The target is a GGDEF domain-containing protein from Sulfurimonas.

Target sequence: MFRLEKKNRQKYFNEIVSNLDEYSYRNKRYNINYAIALGFCTKDVNLSDLVDVKRRTDKYIPLEDNLCCVVFDCIDSESSLKAAQNLKTEVEKSCLNEDFFMRVATSVEHESALKMTNSLFDNLELFLRNLNASSDLVVNG

Starting nanobody, numbered sequentially along its chain: QLQLVESGGGLVQAGGSMRLSCAASRNIDFSRYGWHRQAPGKQRELVAKIVSDWIYAADSVKGRFTISRDNTKNTVYLQMNSLKVEDTAVYYCAAFDEDTLRYYWGQGTQVTVSS

Structure prediction before any mutation:
């Protein structure tokens, strides 16, 4: 059974948001957009070994071995789009025989770093709830 | 409400081939598709899975079973070659919906491999 406990969610939330001050400032002041990606794998895997953050302005935020966040700076650039696609590909390949979650929130879609981060955890909680509920092969529909 | 419908199962001799199909009841673009199977008295196991352009097959079927899809028909396939008696099972199609963050499952189709 896979869960996101409220205590752990608040810890992860605080860790992510504490790393977003500069990105949020540049967004509000200079209209530079950024994105945050939240990645999770049900497999016991160390995502820090799989994720290669090469751009100096992007940031890898480890939360657990199998749970991470990556911040992508300047998301309207071709290189930021390629970096996000590479992350998605690496998680997909590494977790192919298991279940995984990968979602991205952008400063274009959300009015604050707090809302971006909450959106990602709301989606992760929904994913985990659905995954735990779907253990049987009975068709629902 | 979305349903997945498997077809193509039945009786086949060992060494033979069979192709399973799984069609969605409406047009949706799923990013992950899989086939699972459950033999009598055993737990359901993953057989093969597509995620984007990546393909996985369980060791027990690698080289014999091939998963593929046709997005224009909202259909995923399992080509099963060199069938063995131990492949006898109910085969289930599964698809993950990125919008609802939920898996949808078919009712299953019986595959019986006779010696």
């Amino acid at each position: 059974m896979f869960r996101l406990e409220k205590k752990n969610r608040q810890k992860y939330f605080n860790e992510i948001v504490s790393n977003l001050d500069e990105y949020s400032y540049r967004n509000k002041r200079y209209n530079i957009n950024y994105a945050i990606a939240l990645g999770f794998c049900t497999k016991d895997v160390n995502l820090s070994d799989l994720v290669d953050v090469k751009r100096r302005t992007d940031k890898y935020i480890p939360l657990e071995d199998n749970l991470c966040c990556v911040v992508f700076d300047c998301i309207d650039s071709e290189s930021s789009l390629k970096a996000a696609q590479n992350l998605k590909t690496e998680v997909e390949k590494s977790c192919l025989n298991e279940d995984f979650f990968m979602r991205v929130a952008t400063s274009v879609e959300h009015e604050s770093a707090l809302k971006m981060t909450n959106s990602l955890f709301d989606n992760l909680e929904l994913f985990l709830r659905n995954l735990n509920a779907s253990s049987d092969l009975v068709v629902n529909g | 409400q979305l349903q997945l419908v498997e077809s193509g199962g039945g009786l086949v001799q060992a060494g033979g081939s069979m192709r399973l199909s799984c069609a969605a009841s409406r047009n949706i673009d799923f990013s992950r598709y899989g086939w699972h199977r459950q033999a009598p008295g055993k737990q359901r196991e993953l057989v093969a899975k597509i995620v984007s352009d990546w393909i996985y097959a369980a060791d027990s079927v690698k080289g014999r079973f091939t998963i593929s899809r046709d997005n224009t028909k909202n259909t995923v396939y399992l080509q099963m070659n060199s069938l063995k008696v131990e492949d006898t099972a109910v085969y289930y199609c599964a698809a993950f919906d990125e919008d609802t963050l939920r898996y949808y499952w078919g009712q299953g189709t019986q595959v019986t491999v006779s010696s």

All structures and binding effects described here come from computation, not measurement.

## Round 1: positions 33 and 55

If the binder is edited from Y to I at position 33 and I to V at position 55, it is predicted to bind more strongly. Position 33, in CDR1, has no stable target contact with either side chain, and position 55, in CDR2, only grazes target L96 before and after. The contacts do not explain the gain. Both replacements enter the baseline, the best design so far.

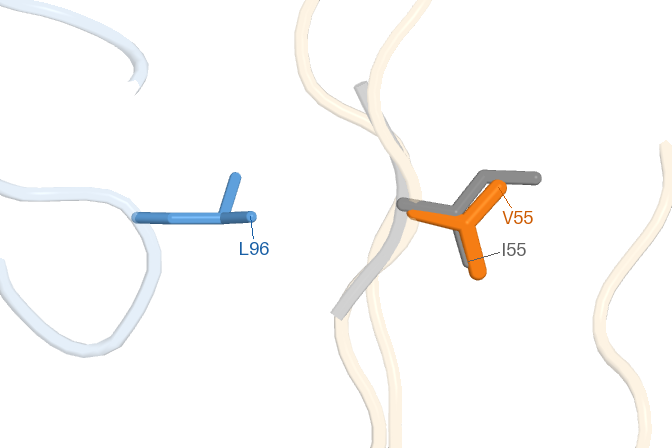
I to V at position 55 beside target L96, with the old side chain gray, the new one orange and the target blue. These views use one predicted model apiece and draw its polar contacts as dashes; the text goes by what most predictions agree on, which may be fewer bonds.

## Round 2: positions 32 and 103

After R to T at position 32 and Y to F at position 103, predicted binding deteriorates sharply. In the baseline, R32 of CDR1 lies against target F100 and hydrogen-bonds to its backbone, while Y103 of CDR3 touches and hydrogen-bonds to target D99. Threonine is much shorter than arginine, and phenylalanine lacks the tyrosine hydroxyl, so both bonds may be lost. The variant cannot be placed reliably on the target and is dropped.

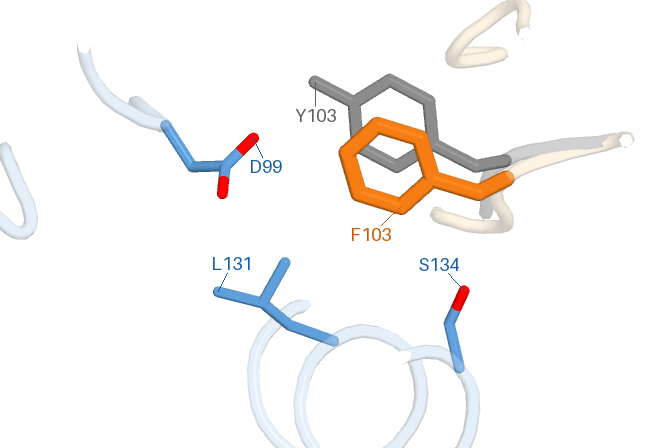
Y to F at position 103, overlaid on the baseline pose, with target D99, L131 and S134.

## Round 3: position 103

Per the model, Y to F at position 103 alone moves binding downward. The ring loses its bond to target D99 and rests against target E98 instead. The whole binder shifts: its K49 exchanges a bond to the backbone of target E98 for one to C95, and its R44 leaves target V138. The hydroxyl appears to help hold this baseline in position, and tyrosine stays.

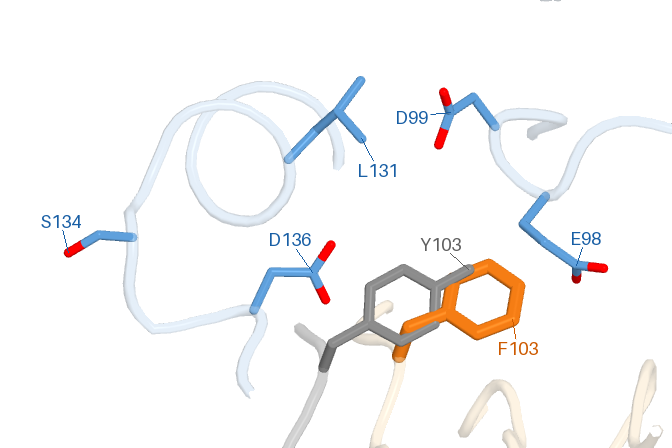
Y to F at position 103 among target E98, D99, L131, S134 and D136.

## Round 4: positions 55 and 103

Carrying V to I at position 55 and Y to F at position 103, the binder is predicted to bind far worse than the baseline. The pose shifts again, the ring moves from target D99 to E98, and position 55 loses its faint contact with target L96. Isoleucine seems to deepen the loss seen in round 3, though so small a contact hardly explains it. Neither replacement is kept.

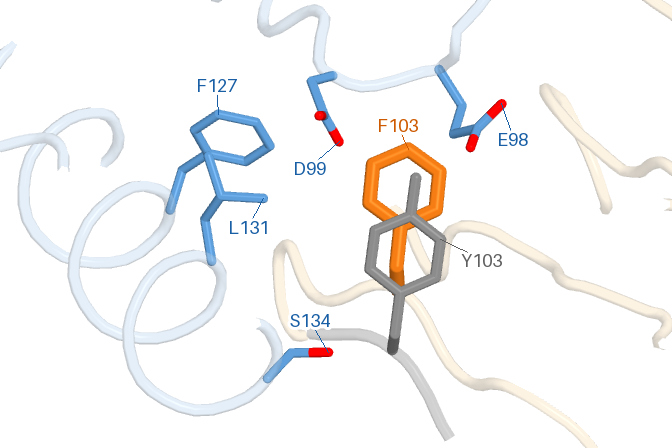
Y to F at position 103 with target E98, D99, F127, L131 and S134.

## Round 5: positions 56 and 101

If the binder takes Y to Q at position 56 and L to M at position 101, it is expected to bind much less strongly. Baseline Y56, in CDR2, covers target L96 and N97, while L101, in CDR3, nestles among target R103, N123, L126 and F127. Losing an aromatic face or exchanging a branched side chain for a flexible one could each loosen the fit. No dependable pose emerges to separate these causes, and the baseline stands.

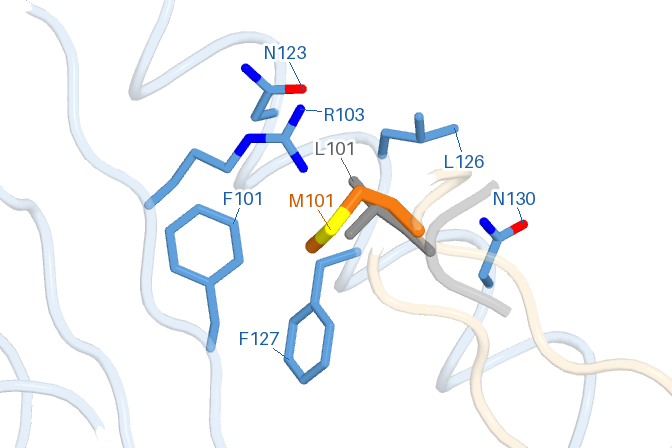
L to M at position 101 amid target F101, R103, N123, L126, F127 and N130.

## Round 6: positions 54 and 103

After W to E at position 54 and Y to S at position 103, computed binding deteriorates greatly. W54 of CDR2 normally spreads across target T89, K93 and L96, and binder Y103 reaches target D99. Two large aromatic side chains give way to smaller polar ones, probably sacrificing buried surface. The variant's placement is uncertain, and it is set aside.

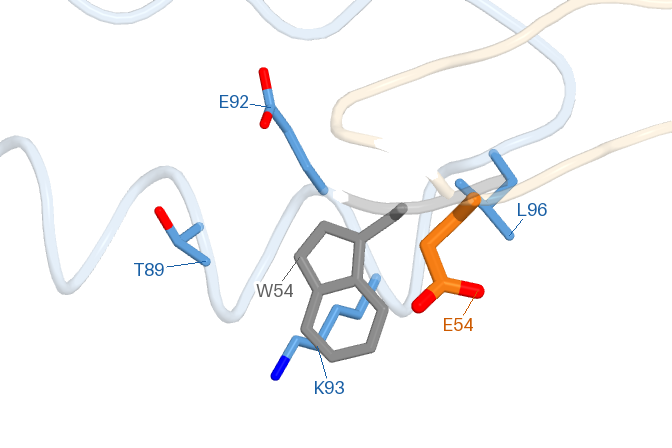
W to E at position 54 facing target T89, E92, K93 and L96.

## Round 7: positions 31 and 55

Per the model, S to L at position 31 with V to I at position 55 moves binding upward. Position 31, in CDR1, makes no lasting contact either way, and position 55 still only brushes target L96.

The differences lie elsewhere. Binder R32 no longer sits near the similarly charged target R103, the backbone of binder D99 bonds to that arginine, and binder Y103 meets target N130. Against this, binder E98 loses its salt bridge to target R103 and approaches the acidic target E92, while binder T100 loses its backbone bond to target N130. An indirect adjustment of the loops may account for the gain. Both replacements join the baseline.

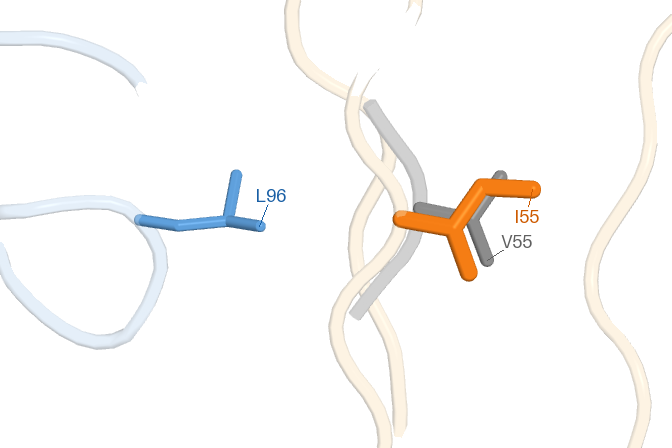
V to I at position 55 beside target L96.

## Round 8: positions 52 and 103

Carrying S to Q at position 52 and Y to T at position 103, the binder is modelled as binding far worse, with no trustworthy pose. Baseline S52, in CDR2, hydrogen-bonds to target E92, and Y103 now contacts target D99, N130, L131 and S134. Glutamine may be too long for the first site, or threonine too short for the second. The baseline is unchanged.

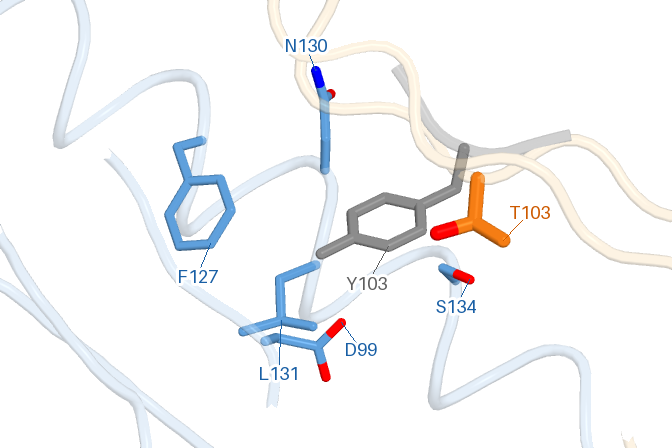
Y to T at position 103, overlaid on the baseline pose, with target D99, F127, N130, L131 and S134.

## Round 9: position 103

If the current baseline is edited from Y to F at position 103, it is predicted to bind more strongly. The ring gives up target D99, keeps N130, L131 and S134, and adds F127. A nonpolar ring plausibly suits this partly hydrophobic helix face, and the replacement is carried forward.

This design differs from the round 4 variant only in having leucine instead of serine at position 31. A residue with no stable target contact can therefore matter greatly, perhaps by influencing how the loops sit.

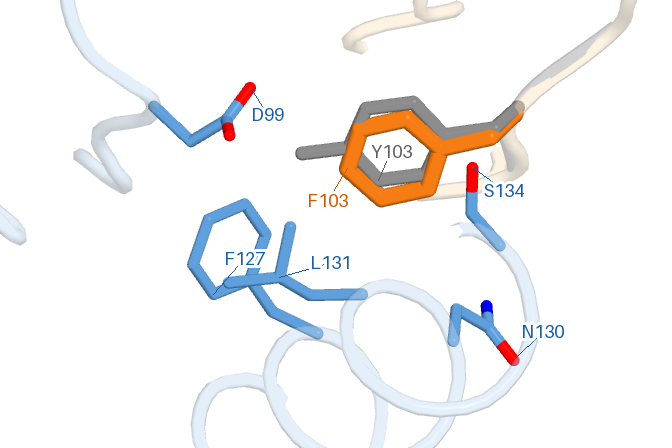
Y to F at position 103 with target D99, F127, N130, L131 and S134.

## Round 10: positions 54 and 98

After W to L at position 54 and E to Y at position 98, predicted binding deteriorates severely. Baseline W54 spans target T89, E92, K93 and L96, and E98 of CDR3 bonds through its backbone to target R103. Tyrosine removes a negative charge near target E92, but its bulk may disturb the loop, while leucine offers less surface than tryptophan. The pose is unresolved, and both replacements are discarded.

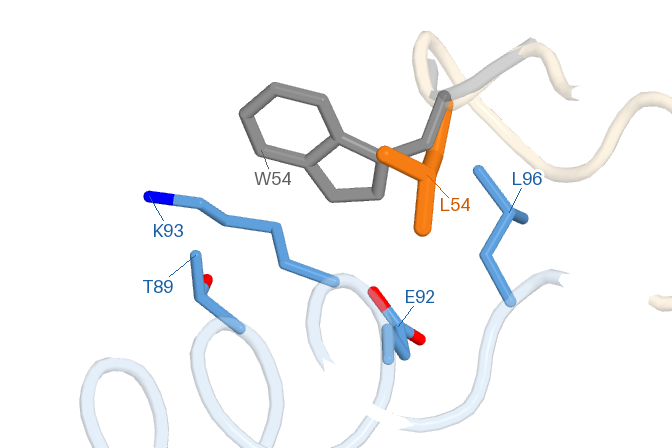
W to L at position 54, overlaid on the baseline pose, with target T89, E92, K93 and L96.

## Round 11: positions 33 and 98

Per the model, I to M at position 33 with E to D at position 98 moves binding steeply downward. Position 33 still has no stable contact. Binder D98 loses the backbone bond to target R103 and only skims that residue and K88, while binder S52 loses its bond to target E92. Aspartate preserves the charge, so side-chain length may matter, although an indirect effect of methionine cannot be excluded. The baseline holds.

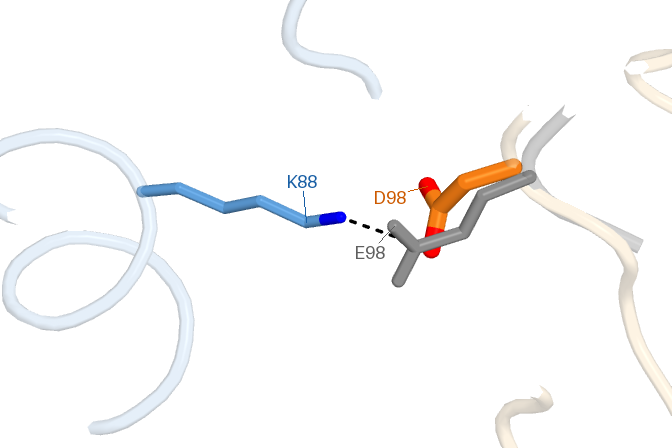
E to D at position 98 near target K88.

## Round 12: positions 54 and 55

Carrying W to S at position 54 and I to L at position 55, the binder is predicted to bind much like the baseline. Serine keeps contact with target L96 but gives up T89, E92 and K93, and position 55 remains marginal. The broad tryptophan contact thus seems dispensable, which casts suspicion on the partner replacements in rounds 6 and 10. With no clear gain, the baseline is retained.

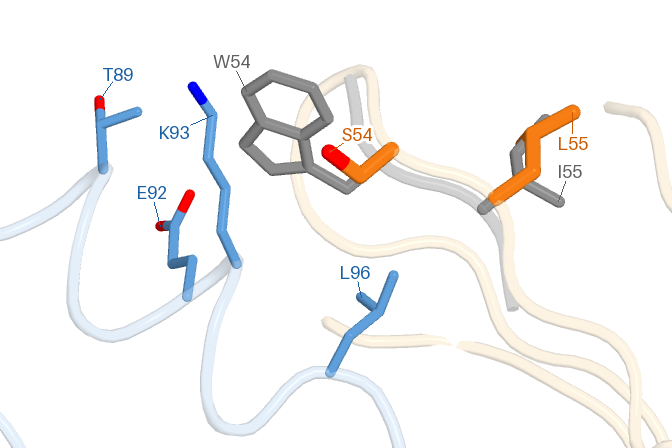
W to S at position 54 and I to L at position 55, with target T89, E92, K93 and L96.

## Round 13: positions 101 and 103

If the binder takes L to I at position 101 and F to M at position 103, it is expected to bind much less strongly. Baseline L101 fits among target F101, R103, N123, L126 and F127, and binder F103 also leans on F127. Both new residues are hydrophobic, yet no convincing pose forms, suggesting that shape matters at one or both sites. Neither is adopted.

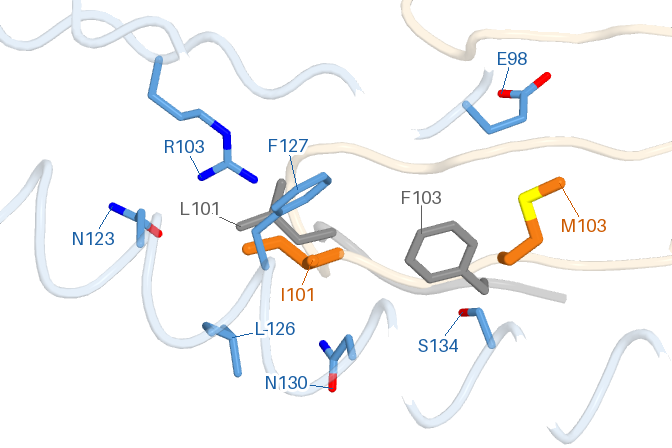
L to I at position 101 and F to M at position 103, with target residues including R103, L126, F127 and N130.

## Round 14: position 101

After L to R at position 101, modelled binding deteriorates drastically, and the binder has no well-defined placement. Leucine sits against the nonpolar target F101, L126 and F127 while its backbone bonds to target N130. Burying a long, positively charged side chain there, next to target R103, is probably costly. Leucine stays.

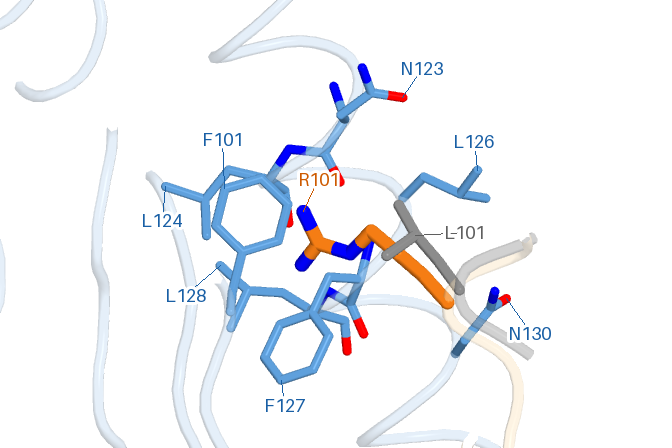
L to R at position 101, overlaid on the baseline pose, with target residues including F101, L126, F127 and N130.

## Round 15: position 103

Per the model, F to V at position 103 moves binding far downward and leaves the pose in doubt. Valine is nonpolar, but probably too short to cover target F127, N130, L131 and S134 as the ring does. Hydrophobicity alone appears insufficient, and phenylalanine is retained.

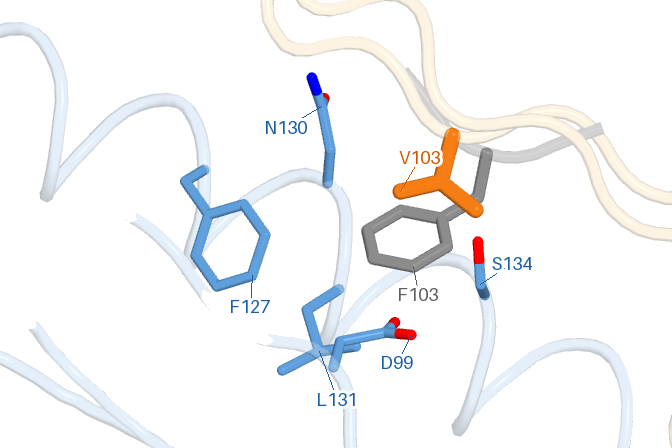
F to V at position 103 with target D99, F127, N130, L131 and S134.

## Round 16: positions 54 and 101

Carrying W to Q at position 54 and L to D at position 101, the binder is predicted to bind far worse and cannot be positioned with certainty. Glutamine removes the ring lying over target K93 and L96, and aspartate brings charge to the nonpolar patch around target L126 and F127. Rounds 12 and 14 suggest position 101 as the likelier cause, without proving it. The variant is dropped.

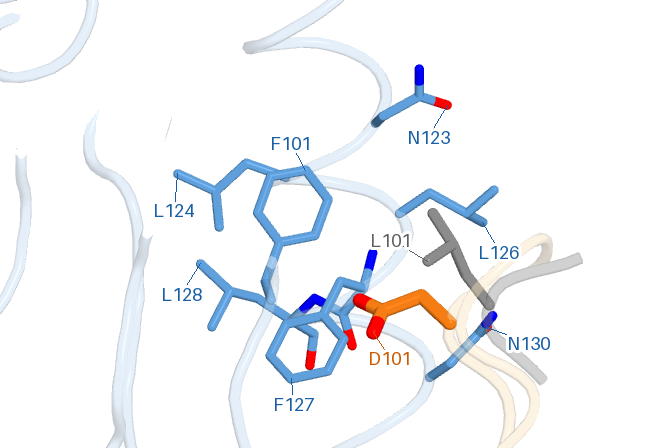
L to D at position 101, overlaid on the baseline pose, with target residues including F101, L126, F127 and N130.

## Round 17: position 98

If the binder is edited from E to A at position 98, it is expected to bind much less strongly. Alanine should relieve any repulsion from target E92 and could in principle keep the backbone bond to target R103, yet no reliable pose results. The contacts do not explain this loss, though glutamate may help shape CDR3. The baseline stands.

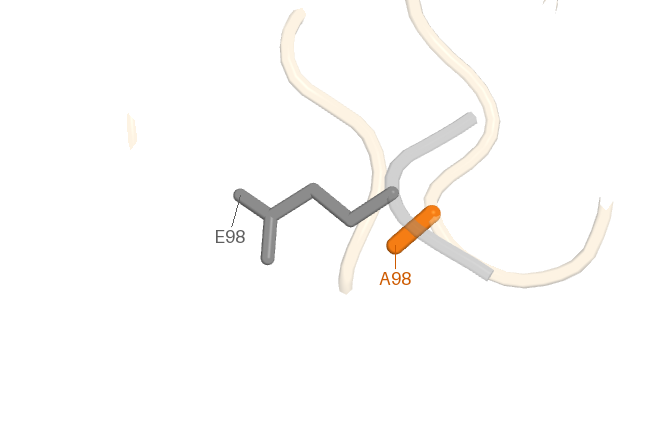
E to A at position 98, overlaid on the baseline pose, with no target residue near enough to draw.

## The resulting design

The best design is that of round 9, which is predicted to bind far better than the start. It carries S to L at position 31, Y to I at position 33 and Y to F at position 103, with position 55 back at its starting isoleucine.

Final sequence: QLQLVESGGGLVQAGGSMRLSCAASRNIDFLRIGWHRQAPGKQRELVAKIVSDWIYAADSVKGRFTISRDNTKNTVYLQMNSLKVEDTAVYYCAAFDEDTLRFYWGQGTQVTVSS

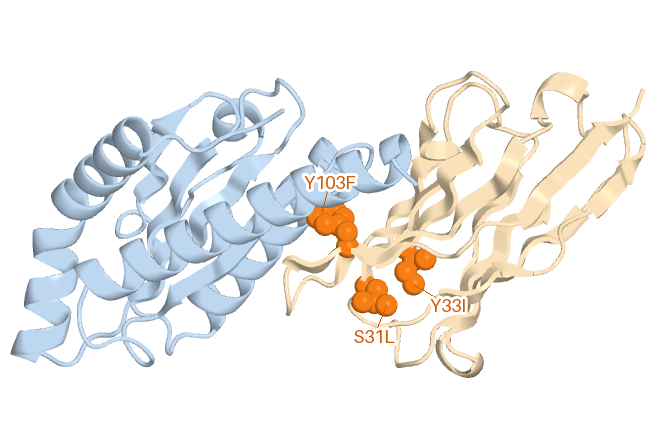
The final complex, with the target pale blue, the binder pale orange and the side chains that differ from the start as orange spheres.

The predictions favor a CDR3 that fits closely against the target helix running through N123 to S134. Binder position 101 does best with leucine: every variant with a charged residue there, or even methionine or isoleucine, fares far worse, although only arginine is tested alone. Position 103 favors an aromatic ring, with phenylalanine preferred once L31 and I55 are present and tyrosine preferred in the earlier baseline. Position 98 favors glutamate despite the nearby negative charge of target E92.

Around the target's L96 to F100 segment and the helix before it, the favored binder keeps hydrogen bonds from R32, K49 and S52 and packing from L46, V51 and Y56, though none is tested individually. Position 54 tolerates serine, at least alongside leucine at 55. Binder L31 and I33 are worth retaining, with clearer evidence for L31, even though neither holds a stable target contact. Above all, the predictions advise against charge at binder position 101, loss of the ring at 103 and replacement of the glutamate at 98.